Target, nicotinamidase: MRALVVVDYQNDFVDGSLGGPDAVAIEGAVCARMSEYLGAGDAVFVTMDTHGPDYPDTREGVMLPVSHCVRGTDGWMLHGRVGEIASRGGCTVIEKNTFGCSLLLRELAPFDSIELCGVATNVCVLANAVIARTANPQARIVVRRDCVASYDRDLGEKALDVMASLQVEVL

Starting design, an 80-residue minibinder: QSIDELLDEFERKTNDVLRARAVYRASGDDRATNPPRLAHRDARSEALAVYVKLLPHYQRGEFTAAQRARFARLTQQALG

The site on the target consisted largely of loops and the helical residues beside them. It took in a glycine-rich stretch from D15 to P21, a hydrophobic run from V62 to V66, and Y151. The binder laid its second helix across these, with a further contact from its third. All structures and binding effects described here were predicted by computation, and none was measured in a laboratory.

The starting design served as the initial running best. The first variant, S45Q/L48Q/Y51S/Y58M, altered the binder's second helix, where S45 grazed target G19, G20 and P21, L48 rested on target L18, and Y51 lay against target L64 and V66. Binder Y58 hydrogen-bonded to the backbone of target V62 and touched M63 and P65. Predicted affinity decreased sharply, and no reliable binding pose emerged. Loss of nonpolar surface and of the Y58 hydroxyl was a plausible cause, but no single mutation could be blamed.

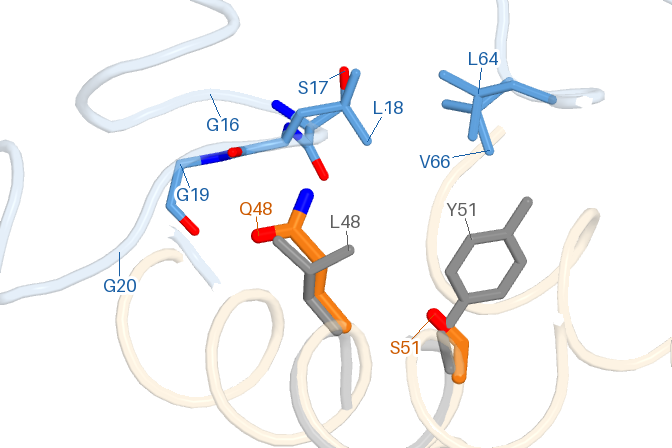
L48Q and Y51S are overlaid on the earlier pose near target G16 to G20, L64 and V66, with old side chains gray, new ones orange and target residues blue. These views use one predicted model apiece and draw its polar contacts as dashes; the discussion ignores those that don't recur across predictions.

R41D reversed the charge of a second-helix arginine that lay against target D15. A large decrease in predicted affinity followed, leaving the binder's placement uncertain. The new carboxylate may have been repelled by the target aspartate.

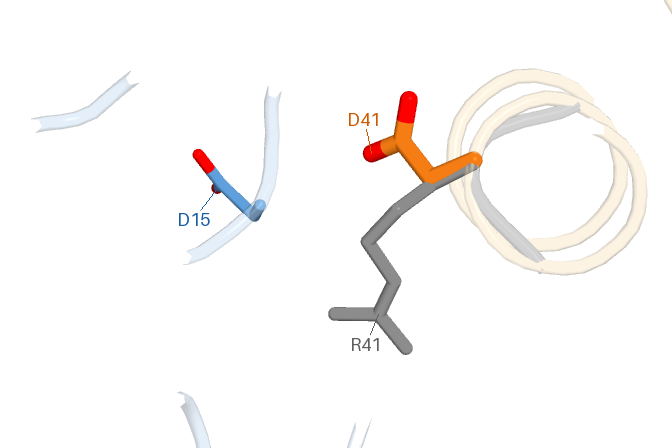
R41D is overlaid on the earlier pose beside target D15.

Farther along that helix, Q59F replaced a glutamine that touched target M63 and hydrogen-bonded to its backbone. Predicted affinity decreased greatly, and no dependable contacts could be assigned. Phenylalanine has no side-chain donor, so the missing hydrogen bond was a likely cause.

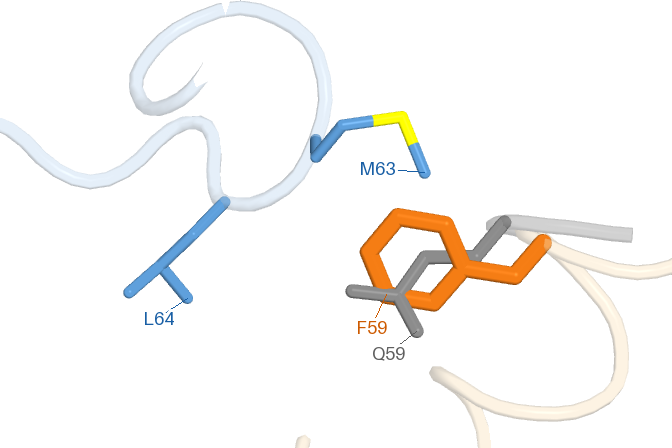
Q59F is overlaid on the earlier pose near target M63 and L64.

R41K exchanged the binder's arginine next to target D15 for lysine. The predicted affinity decreased steeply, with no well-defined complex. Positive charge alone was evidently insufficient, which suggested that the reach or flat guanidinium group of arginine mattered.

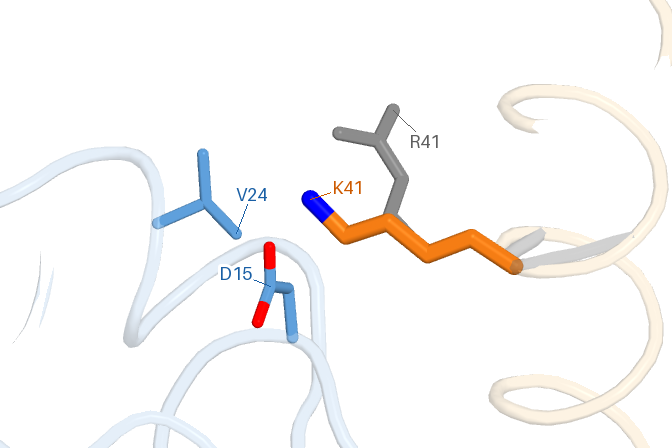
R41K is shown on the earlier pose with target D15 and V24.

Q59V put a short, branched side chain in place of the glutamine bonded to the backbone of target M63. This brought a large decrease in predicted affinity and an uncertain pose. A small and a large hydrophobe had now fared alike, pointing to the glutamine's hydrogen bond more than its size.

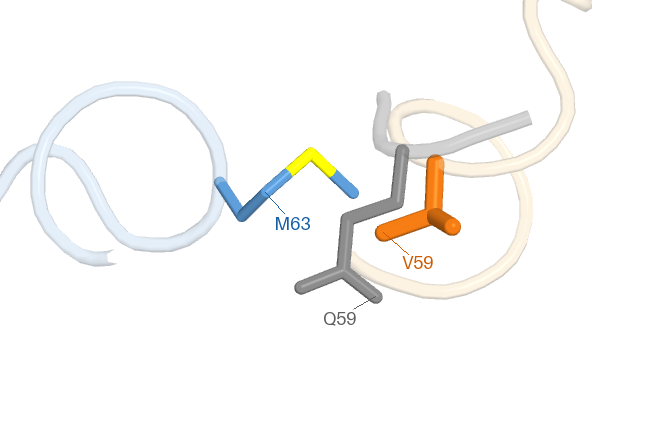
Q59V is shown on the earlier pose with target M63.

In R44Y, tyrosine replaced a second-helix arginine that rested on target S17. Predicted affinity decreased markedly, and the binder could not be placed reliably. A rigid ring may have followed the target loop less well than the flexible arginine.

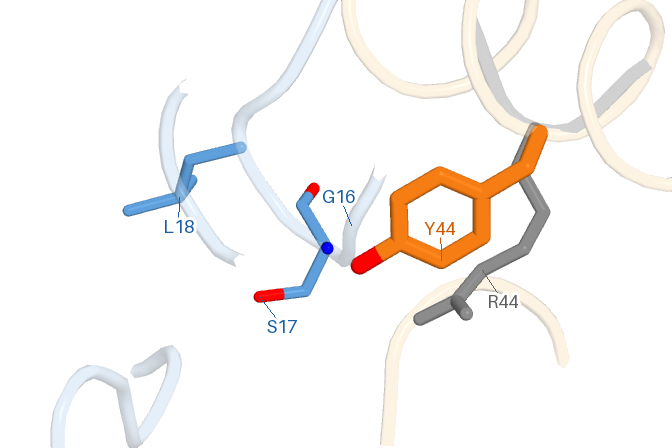
R44Y is superimposed on the earlier pose near target G16, S17 and L18.

S45L enlarged the binder serine that skimmed target G19, G20 and P21. The result was a large decrease in predicted affinity, without a trustworthy pose. Leucine's branched shape may have fitted this surface poorly, although the serine's faint contacts offered little explanation.

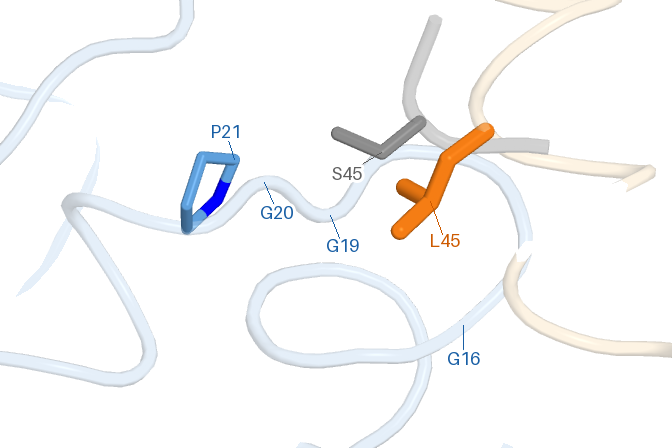
S45L is shown with target G16, G19, G20 and P21.

L48H introduced an imidazole where the binder's leucine met target L18. Predicted affinity decreased sharply, and the binding geometry was unresolved. A polar ring was probably a poor substitute in a contact between aliphatic side chains.

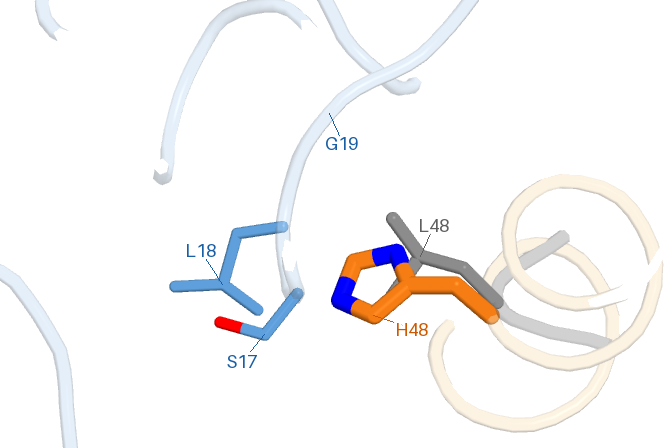
L48H is superimposed on the earlier pose near target S17, L18 and G19.

R44P substituted proline for the arginine lying on target S17. The variant showed a large decrease in predicted affinity and had no dependable pose. Proline lacks a backbone amide hydrogen, so it may have distorted the helix as well as removing the arginine's contact.

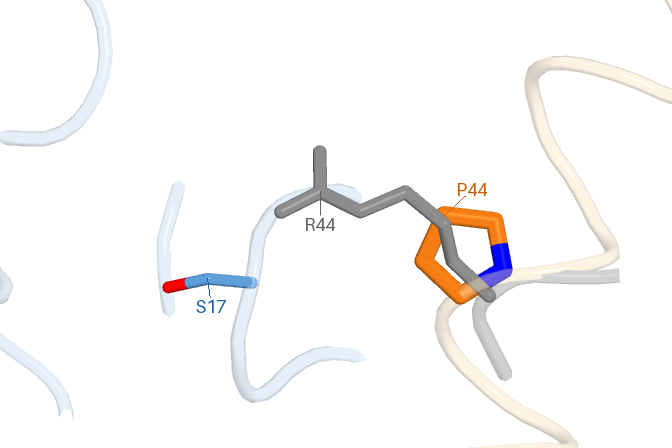
R44P is overlaid on the earlier pose beside target S17.

On the binder's third helix, L79W changed a leucine that touched target V66. Predicted affinity decreased greatly, and the modelled arrangement was unreliable. The indole may have been too bulky for the space.

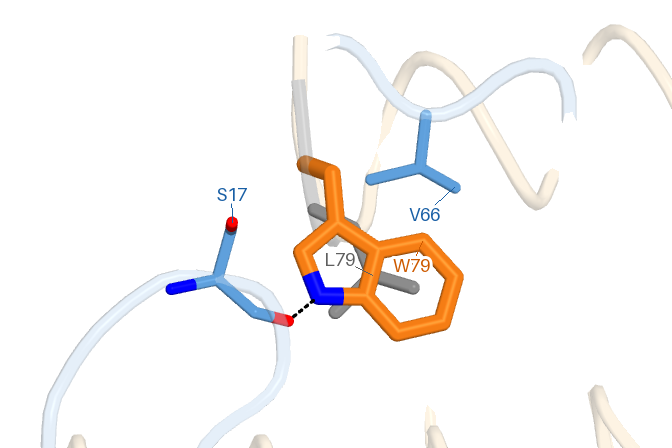
L79W is shown with target S17 and V66.

L79F placed a smaller aromatic ring at the same contact with target V66. Here too the decrease in predicted affinity was large and the pose doubtful. The position seemed to need leucine's size or shape, beyond simple hydrophobicity.

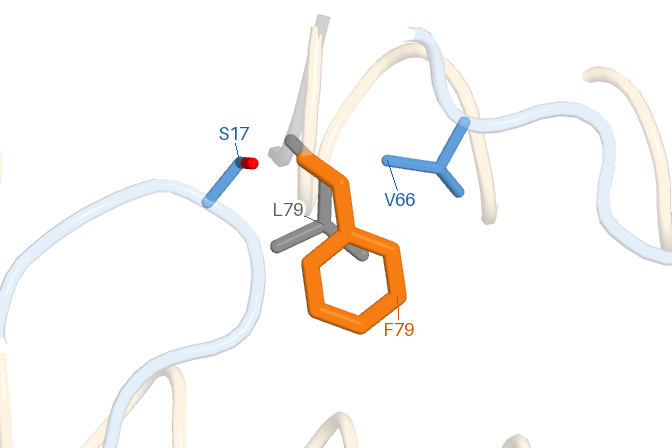
L79F is shown with target S17 and V66.

Y51F removed the hydroxyl from the binder tyrosine that lay against target L64 and V66. Predicted affinity increased greatly, and this variant became the running best. F51 touched the same target residues, so a change of partners did not explain the gain. A hydroxyl is costly to strip of water when it finds no hydrogen bond in return, and phenylalanine probably covered this nonpolar patch without that penalty.

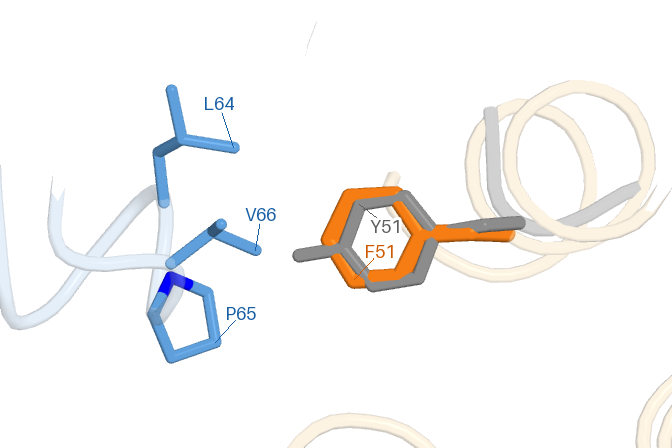
Y51F is shown with target L64, P65 and V66.

With F51 carried forward, L79Q altered the binder leucine that now touched both S17 and V66 of the target. Predicted affinity decreased relative to the running best. Q79 stayed against V66 and hydrogen-bonded to the backbone of target S67, but neither it nor binder R44 remained packed against target S17. The added bond apparently did not repay the lost packing.

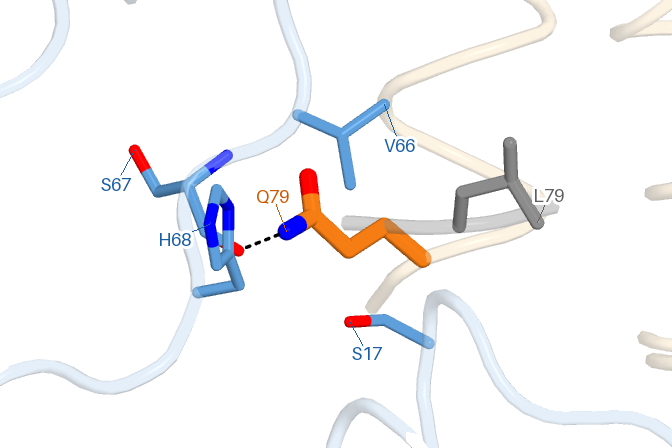
L79Q is shown with target S17, V66, S67 and H68.

R44H, also made on the Y51F design, replaced an arginine that there contacted target G16 and S17. The outcome was a decrease in predicted affinity. H44 touched S17 and hydrogen-bonded to its backbone, but the G16 contact disappeared, as did that between binder R41 and target D15. As with tyrosine and proline, the replacement probably lacked the reach and flexibility needed along this loop.

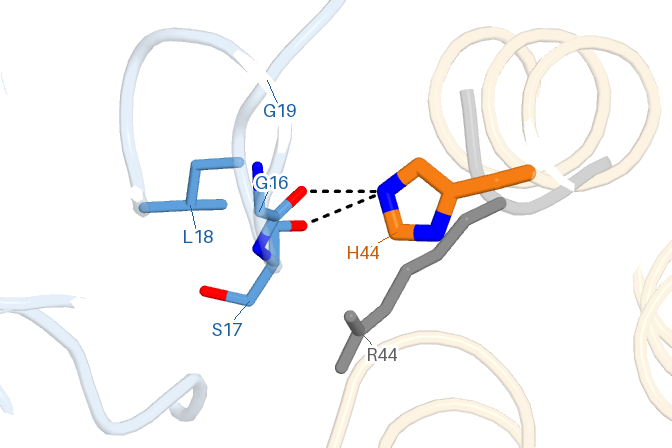
R44H is shown with target G16, S17, L18 and G19.

A32K changed an alanine in a binder loop that had no persistent contact with the target. Predicted affinity increased, making A32K/Y51F the running best. K32 only brushed target D15 and H79. Attraction between the lysine and the aspartate could have helped, since opposite charges interact without close packing.

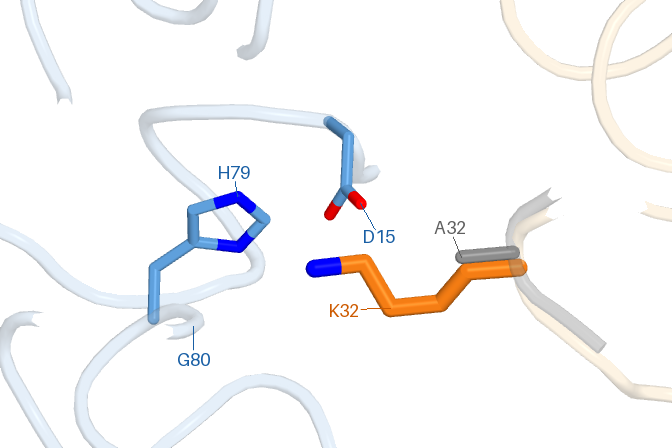
A32K is shown with target D15, H79 and G80.

A72L lengthened a third-helix alanine that made no stable contact with the target. Predicted affinity was essentially unchanged, and the running best kept its alanine. L72 did reach target P65, but this extra hydrophobic contact appeared to be worth little by itself.

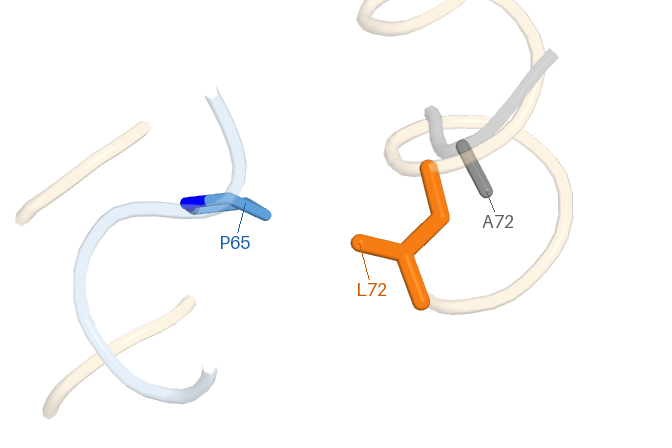
A72L is shown with target P65.

R25E/S45F/A72L/R73E combined mutations across the helices of the A32K/Y51F design. Binder S45 lightly touched target G19, G20 and P21, whereas R25 in the first helix and A72 and R73 in the third had no lasting target contacts. Predicted affinity increased, and the variant became the running best. F45 spread over target D15, G19, G20, P21 and V24, L72 met target P65, and neither glutamate engaged the target steadily. Binder R44 gave up its packing on target S17 and gained hydrogen bonds to the backbones of target D15 and G16.

A flat ring can lie closely against glycine and proline, which might explain why phenylalanine was accommodated at position 45 when leucine had not been, although leucine was tried in a different background. S45F was never tested alone, however. The gain belonged to the set, with possible contributions from the altered charges or from L72 in its new context.

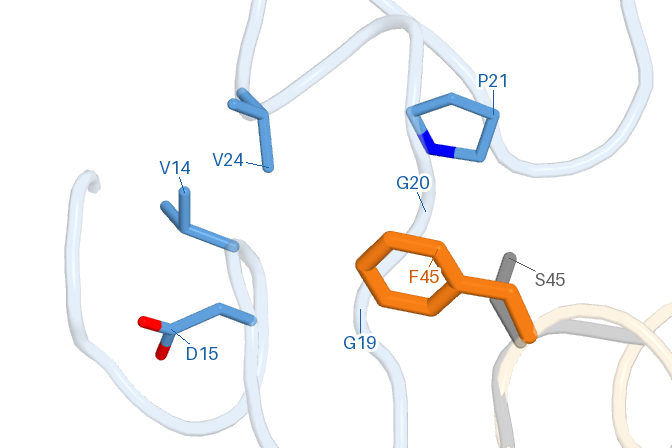
S45F is shown with target V14, D15, G19, G20, P21 and V24.

The best design overall was R25E/A32K/S45F/Y51F/A72L/R73E: QSIDELLDEFERKTNDVLRARAVYEASGDDRKTNPPRLAHRDARFEALAVFVKLLPHYQRGEFTAAQRARFLELTQQALG

Its predicted affinity showed a large increase over the starting design, and its interface was modelled with confidence. In this complex, binder K32 formed a salt bridge with target D15.

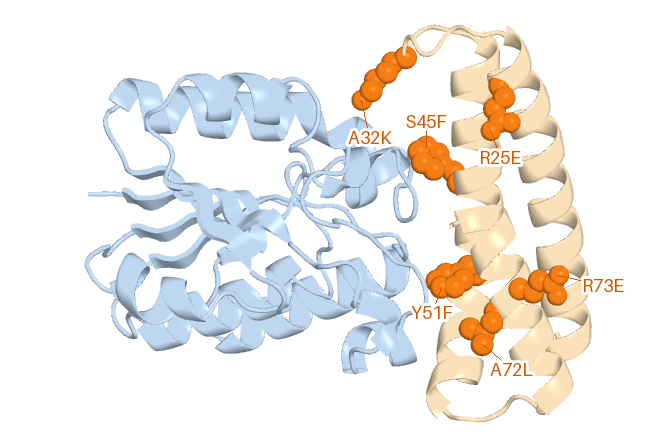
The whole final complex is shown with the target pale blue, the binder pale orange and the side chains that differ from the start as orange spheres.

For this target, the predictions favored a helix with a nonpolar center. Binder F51 covered target L64 and V66 and was the clearest single improvement, while binder L48 met target L18, and L79 added an aliphatic contact with target V66 from the neighboring helix. Binder V52, on target Y151 and D152, and L55, on target L64, completed this surface but were never varied. F45 on the glycine-rich stretch and L72 on target P65 were favored only as part of a combination.

Around that center, the predictions favored long basic side chains near target D15 and G16, namely lysine at binder position 32 and arginine at 41 and 44. At the other end, the best design kept hydrogen-bond donors, Y58 and Q59, for the backbone of target V62 and M63. The binder substitutions to avoid, on these predictions, were aspartate or lysine at 41, tyrosine, histidine or proline at 44, leucine at 45, polar groups at 48 and 51, hydrophobes at 59, and aromatic rings or glutamine at 79.